Side-chain preferences of a minibinder against a DUF4142 domain-containing protein

The target is a DUF4142 domain-containing protein from Reichenbachiella: MKILLVIFATSMLISTPVRIDSKIVYKALSGDSMELVTTALAKLEKESESAEVRAYTGALLTKKASFVKGVADKVKAFKEGATMLEEEIEADGANIEFRFLRLAVQEKSPGILGYKDNMDEDKKMILENYSDLSASLRRQIANYAQSSEFMPSSELPK

The starting design is a 66-residue minibinder: MSREEAIDAILFILLSRLVDYLTNYGGYDENGKPKIYTYEEAHEVAKKLEKEWRAKLEDYFRRYLN

Predicted structure:
């Protein structure tokens, strides 16, 4: 009994989940390549389900909609992606990366779609917490800000 | 904006609203009974209507905006 518990606990500690390489996700989101998007989605599909995997998948599905030919299929991809991302933000509203993903999705969405309601709030949360973010996340936000009209580099804390 | 891009944008809005309506409020099945659609059922409706609505929008643009 005790030996089994020790072996079981040791296995759980050794089997820590491997974090997805977010660079692949952000490269797909920032670029104009369906191949990069489908490759990133395929890699995420192989990962254990987590809030991070769902949020990245959600953002990538909204990006995928821009490449899909049929409009009904565009609607499906966009709604699935937006729903996934919104669910993770609702479950963890303090997660700045998820809010950044939503801000990026919403800023790039055509205004006629009416998916821009959260940009002011998400921007405020990003800017207020910027200095506390990981270096990796700050770098991705800074890269995004280079071409953003809504959250340009000049607004980022130094 | 091209005619094709404008038609795609209009269809996106219309089909997005249709899917929301069918899945949240429902509609009527072919027997006239109330039905709340699953997302997959609503998506199939949107696919069928896209072809019909696109043809109508293309005809409208040709007649009145050309």
């Amino acid at each position: 009994m005790k030996i089994l518990l020790v072996i079981f606990a040791t296995s759980m500690l050794i089997s820590t989940p491997v974090r997805i390489d977010s660079k692949i996700v952000y490269k797909a989101l920032s670029g104009d390549s369906m191949e990069l998007v489908t490759t990133a989605l395929a890699k995420l599909e192989k990962e254990s389900e987590s809030a991070e995997v769902r949020a990245y998948t959600g953002a990538l599905l909204t990006k995928k909609a821009s490449f899909v030919k049929g409009v009904a299929d565009k609607v499906k991809a966009f709604k699935e992606g937006a729903t996934m991302l919104e669910e993770e933000i609702e479950a963890d509203g303090a997660n700045i990366e998820f809010r950044f993903l939503r801000l990026a999705v919403q800023e790039k969405s055509p205004g006629i779609l009416g998916y821009k309601d959260n940009m002011d709030e998400d921007k405020k949360m990003i800017l207020e917490n910027y200095s506390d973010l990981s270096a990796s996340l700050r770098r991705q936000i800074a890269n995004y800000a280079q071409s953003s009209e809504f959250m340009p580099s000049s607004e980022l804390p130094k | 904006m091209s005619r094709e891009e404008a038609i795609d944008a209009i269809l996106f809005i219309l089909l997005s609203r249709l899917v929301d309506y069918l899945t949240n409020y429902g509609g009527y099945d072919e027997n006239g009974k109330p039905k709340i659609y699953t997302y997959e059922e609503a998506h199939e409706v949107a696919k069928k209507l896209e072809k019909e609505w696109r043809a109508k929008l293309e005809d409208y643009f040709r007649r009145y905006l050309n």

All structures and binding outcomes described here are computed predictions, not experimental measurements.

The first mutant, D59E in the binder's second helix, ranks about the same as the starting design, which remains the reference (the best design so far, on which each new mutant is built). Neither aspartate nor the longer glutamate makes lasting contact with the target. Elsewhere, binder Glu40 gains a salt bridge to target Lys76 and binder Tyr39 loses contact with target Lys79, with no evident net effect.

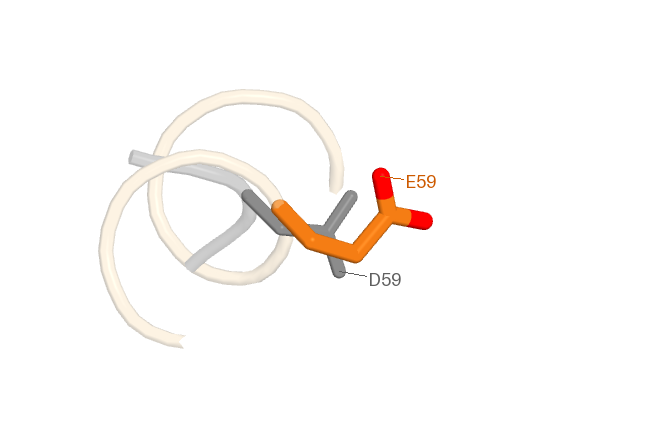
D59E, with the old side chain in gray and the new in orange; target residues, blue in close-ups, are too distant to be drawn here. Dashes in these pictures mark polar contacts in a single prediction; some don't hold up in repeat predictions, and the text doesn't count them.

F12L, in the first helix, also leaves predicted affinity essentially unchanged and is not kept. The binder's Phe12 ring lies against target Val71, Lys74, Val75, Phe78 and Leu113, a largely hydrophobic patch. Leucine retains Val71 and Leu113, gives up the others and reaches Ile112, apparently an even exchange in this setting. Binder Arg17 also gains a hydrogen bond to the backbone of target Ile112.

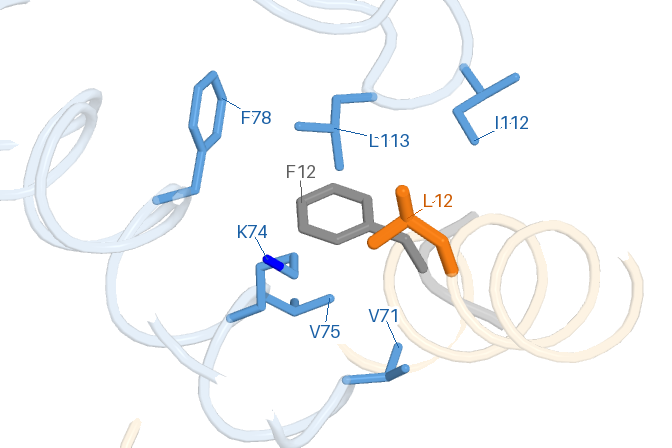
F12L with target Val71, Lys74, Val75, Phe78, Ile112 and Leu113.

The loop mutation K33E makes no appreciable difference to the ranking, and the reference stands. Binder position 33 has no persistent partner on the target as either lysine or glutamate, which probably explains why reversing its charge is tolerated.

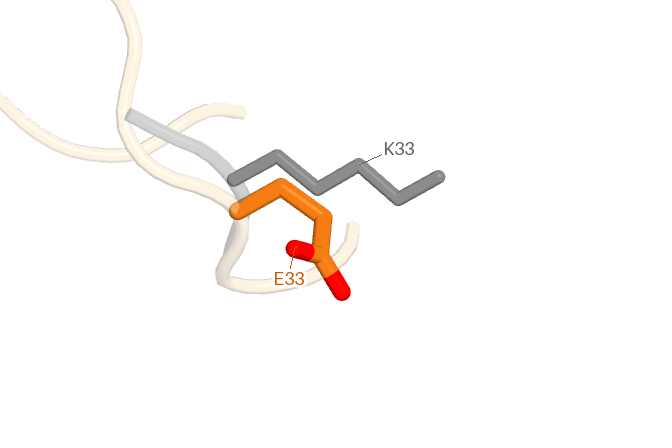
K33E, with no target residue near enough to be shown.

With Y39A+E50P, both in the second helix, the design is predicted to bind worse. Binder Tyr39 rests against target Lys76, Lys79 and Glu80 and hydrogen-bonds to the Lys76 backbone, all of which alanine forfeits. Binder Glu50 touches target Gly70 and Val71 and hydrogen-bonds to the backbone of Val71 and Ala72, whereas proline only grazes Ala72 and may also distort its own helix. Either mutation could account for the decline, and both are discarded.

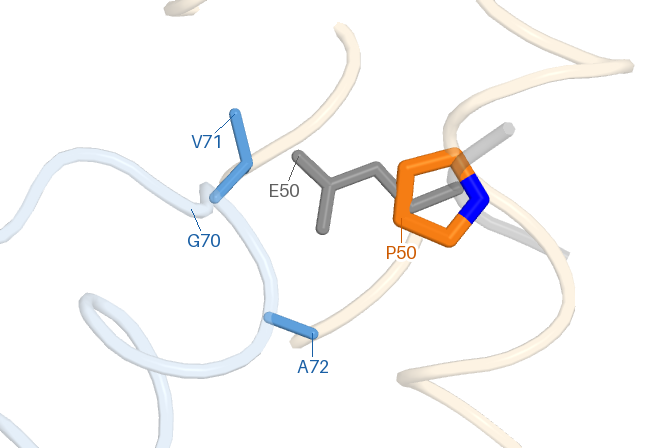
E50P with target Gly70, Val71 and Ala72.

Predicted affinity decreases sharply with D20W, in the first helix. In the reference, binder Asp20 forms a salt bridge with target Lys79. Tryptophan cannot supply that charge, and its own placement is too uncertain to interpret. Loss of the ion pair is a plausible cause, although the added bulk may contribute. Asp20 is retained.

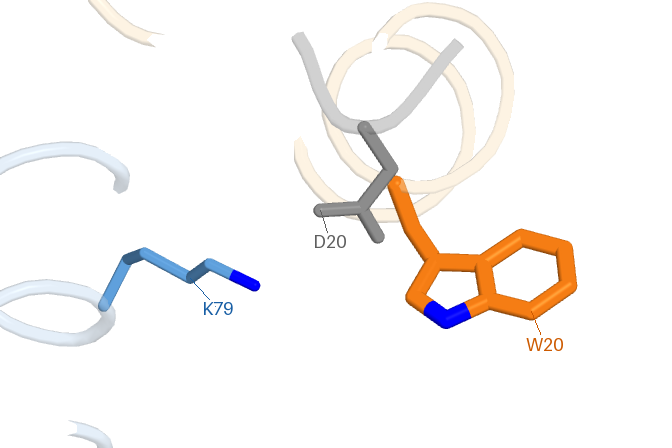
D20W with target Lys79.

I13A+V19W, both in the first helix, ranks better and becomes the reference. Binder position 13 touches target Ile112 as either isoleucine or alanine. At position 19, valine reaches only target Lys79, while tryptophan spreads across Val75, Lys76 and Lys79. A broad indole suits such a surface, because lysine offers a long hydrocarbon stem beneath its charged tip. Binder Arg17 and Tyr39 gain hydrogen bonds to the target's Ile112 backbone and Thr83, respectively, while binder Ser16 loses its bond to Lys79. The wider coverage may explain the gain, but the two mutations are not separated here.

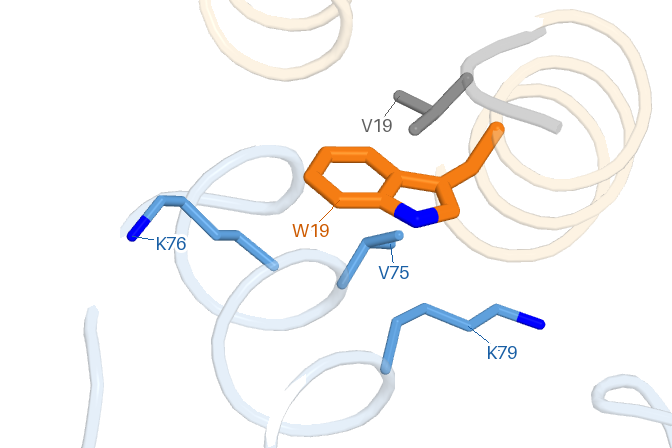
V19W with target Val75, Lys76 and Lys79.

The mutant L11M+K47E, with one change in each helix, is predicted to bind worse and is dropped. Binder Met11 touches target Val71 as leucine does. Binder Glu47 keeps the lysine's contact with target Ala72 but brings a negative charge close to target Asp73. Repulsion is a reasonable inference, though a cost from the more flexible methionine cannot be excluded.

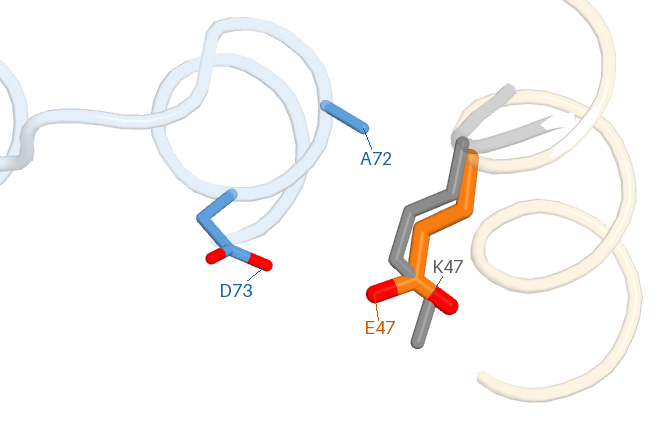
K47E with target Ala72 and Asp73.

Y21R ranks level with the reference and is not adopted. Although it lies in the binder's first helix, directly after Asp20, position 21 does not consistently engage the target with either side chain. Successive residues in a helix point in different directions, so neighbors can differ greatly in importance.

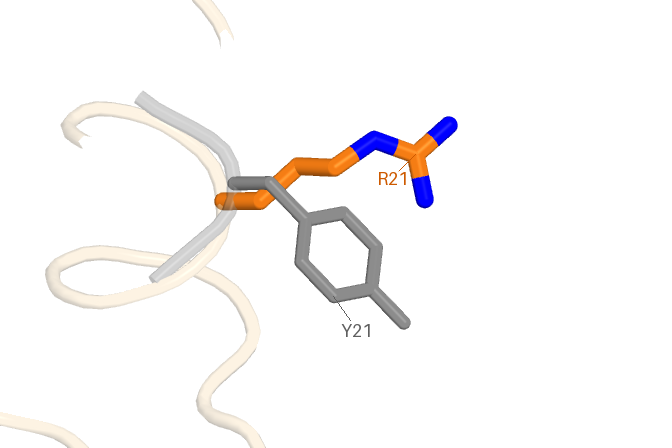
Y21R, with no target residue within drawing distance.

Predicted affinity decreases with W19Y, so tryptophan stays in the first helix. Tyrosine still meets target Val75 and Lys79 but no longer reaches Lys76. Binder Tyr39 also loses contact with target Lys79 and Glu80, and binder Ala46 with target Ala72, although binder Leu15 and Ser16 recover their contacts with Ala72 and Lys79. This single substitution suggests that the breadth of the indole matters beyond its aromatic character.

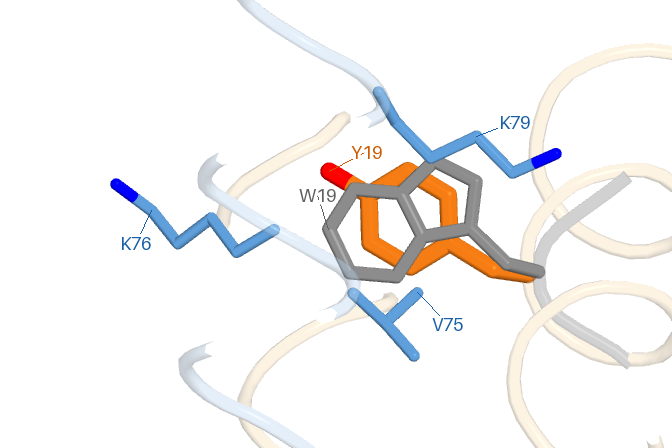
W19Y with target Val75, Lys76 and Lys79.

D59E, now made on the I13A+V19W background, leaves the ranking where it was and is not carried forward. As before, neither acidic side chain at this second-helix position settles against the target.

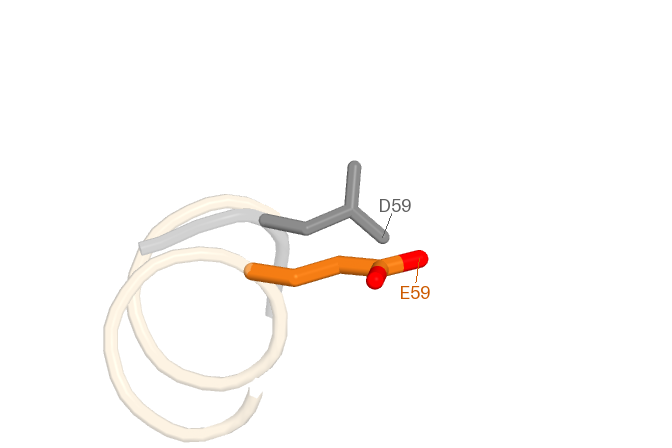
D59E, with no target residue close enough to appear.

The second-helix mutant E50W ranks far worse and is rejected. Tryptophan lies against target Gly70 and Val71 but loses the hydrogen bonds that binder Glu50 makes to the backbone of Val71 and Ala72. These residues begin a target helix, where exposed amide groups and the helix dipole generally favor a carboxylate. Glu50 therefore appears to cap that helix, a role that neither tryptophan nor the earlier proline can fill. Binder Leu15 also loses contact with Val71.

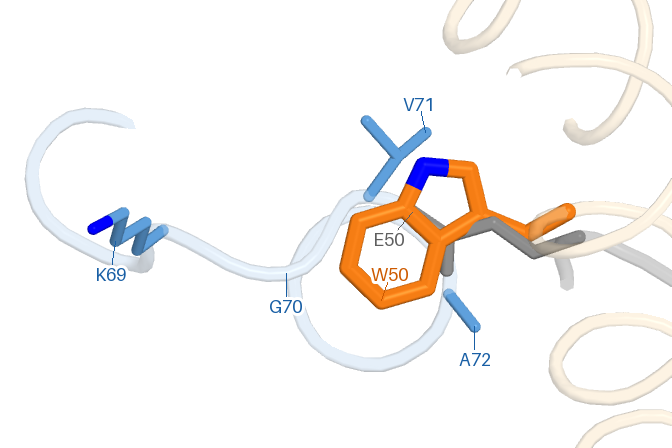
E50W with target Lys69, Gly70, Val71 and Ala72.

F12L, this time alongside I13A+V19W, is predicted to bind better and gives the new reference. Here binder Phe12 contacts target Val71, Lys74, Val75, Pro110 and Leu113, whereas leucine sits against Val71, Ile112 and Leu113. Binder Ser16 also regains its hydrogen bond to target Lys79. Leucine has the same partners as in the starting background, where it is neutral, so its own contacts do not explain the gain. The benefit seems to depend on Ala13, Trp19 or both, perhaps through the way the first helix seats on the target.

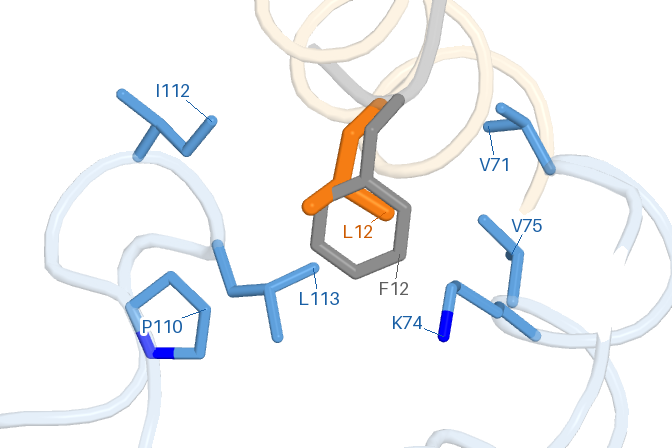
F12L with target Val71, Lys74, Val75, Pro110, Ile112 and Leu113.

For L12Q+E40Q, which alters both helices, predicted affinity decreases steeply, and the reference is unchanged. Binder Gln12 keeps target Val71 but loses Ile112 and Leu113, as might be expected of a polar amide at a hydrophobic patch. Neutralizing binder Glu40 removes its salt bridge to target Lys76 and leaves no stable contact in its place. Both losses are credible causes, and their shares are unknown.

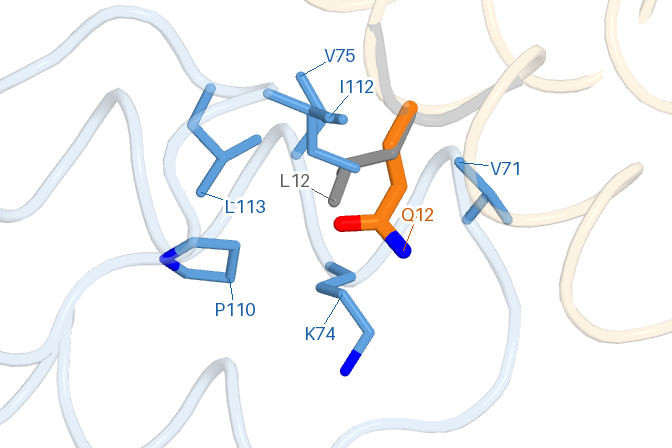
L12Q with target Val71, Lys74, Val75, Pro110, Ile112 and Leu113.

Repeating Y21R on the reference that carries Leu12 produces no clear change in predicted affinity. This first-helix position again lacks a regular target partner with either residue, and tyrosine stays.

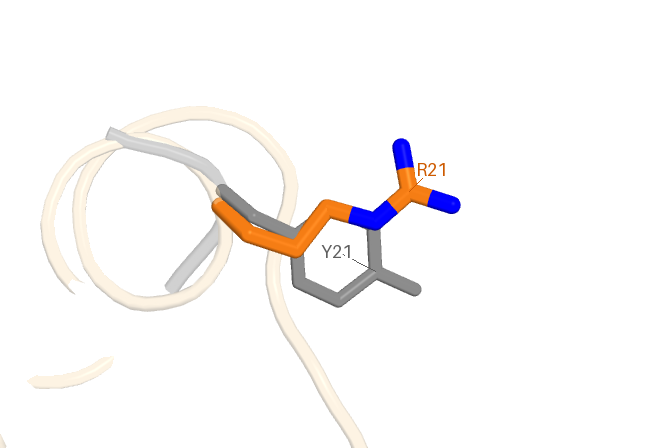
Y21R, with the target too distant to be drawn.

Y39Q, in the second helix, ranks on a par with the reference and is not taken up. Binder Tyr39 lies against target Lys79 and Glu80 and hydrogen-bonds to Thr83. Glutamine stays against Glu80 and bonds to its backbone instead, so the ring appears replaceable. The salt bridge from binder Glu40 to target Lys76 also disappears without an overall penalty. This hints, without proving, that position 12 is the larger problem in L12Q+E40Q.

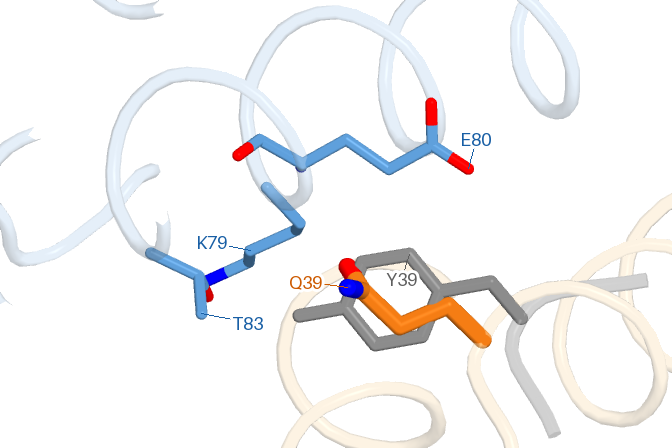
Y39Q with target Lys79, Glu80 and Thr83.

The first-helix mutant L15M is predicted to bind worse and is set aside. Binder Leu15 touches both Val71 and Ala72 of the target, but methionine touches only Val71. Binder Asp8 also loses contact with Val71, and binder Arg17 its bond to the target's Ile112 backbone, while binder Ser16 picks up target Leu113. The branched leucine probably fills this site more snugly than a linear side chain of similar size.

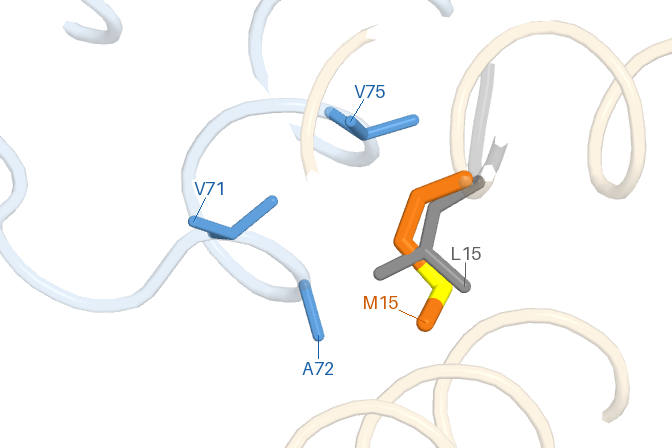
L15M with target Val71, Ala72 and Val75.

L12F+W19E, both in the first helix, ranks far worse and is not kept. Binder Phe12 recovers its starting contacts but lacks leucine's contact with target Ile112. Binder Glu19 forms a salt bridge with target Lys79 in place of tryptophan's coverage of Val75, Lys76 and Lys79, and the hydrogen bonds from binder Ser16 and Arg17 are lost. Since L12F undoes an earlier gain, both mutations may contribute, and the new ion pair evidently does not compensate.

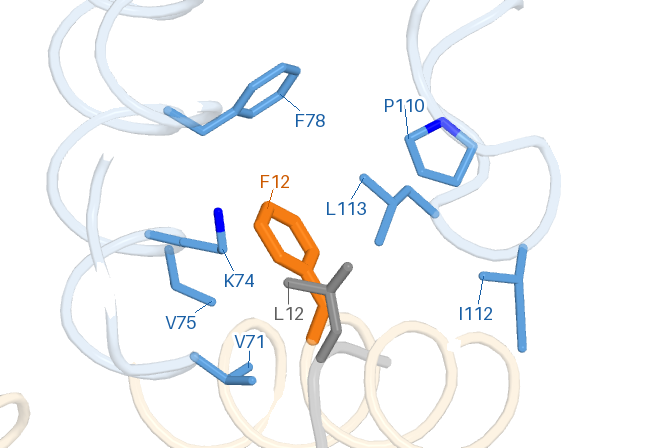
L12F with target Val71, Lys74, Val75, Phe78, Pro110, Ile112 and Leu113.

The best design overall carries F12L+I13A+V19W. It is predicted to bind far better than the starting design, and its interface is modelled with confidence.

Its sequence is: MSREEAIDAILLALLSRLWDYLTNYGGYDENGKPKIYTYEEAHEVAKKLEKEWRAKLEDYFRRYLN

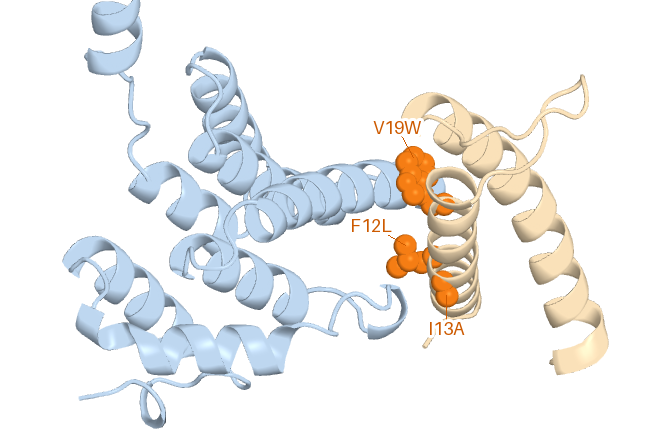
The final complex, with the target in pale blue, the binder in pale orange and the side chains changed by F12L+I13A+V19W as orange spheres.

The predictions favor a binder that covers the target helix from Val71 to Thr83 and reaches the nearby Ile112 and Leu113. The first helix supplies the main hydrophobic contacts: leucine at 12 against target Val71, Ile112 and Leu113, leucine at 15 against Val71 and Ala72, and tryptophan at 19 across Val75, Lys76 and Lys79. The preference for Leu12 emerges only once Ala13 and Trp19 are present, and the separate contribution of Ala13 is unknown.

Around this core, the predictions favor glutamate at binder position 50 to accept hydrogen bonds from the start of the target helix, and aspartate at 20 to pair with target Lys79. Binder position 39 accepts tyrosine or glutamine, while the substitutions tried at 21, 33 and 59 make little difference. The changes to avoid are tryptophan in place of Asp20 or Glu50, a smaller side chain at 19 and methionine at 15. On the weaker evidence of paired mutations, the predictions also disfavor a polar residue at 12, proline at 50 and a negative charge at 47 beside target Asp73.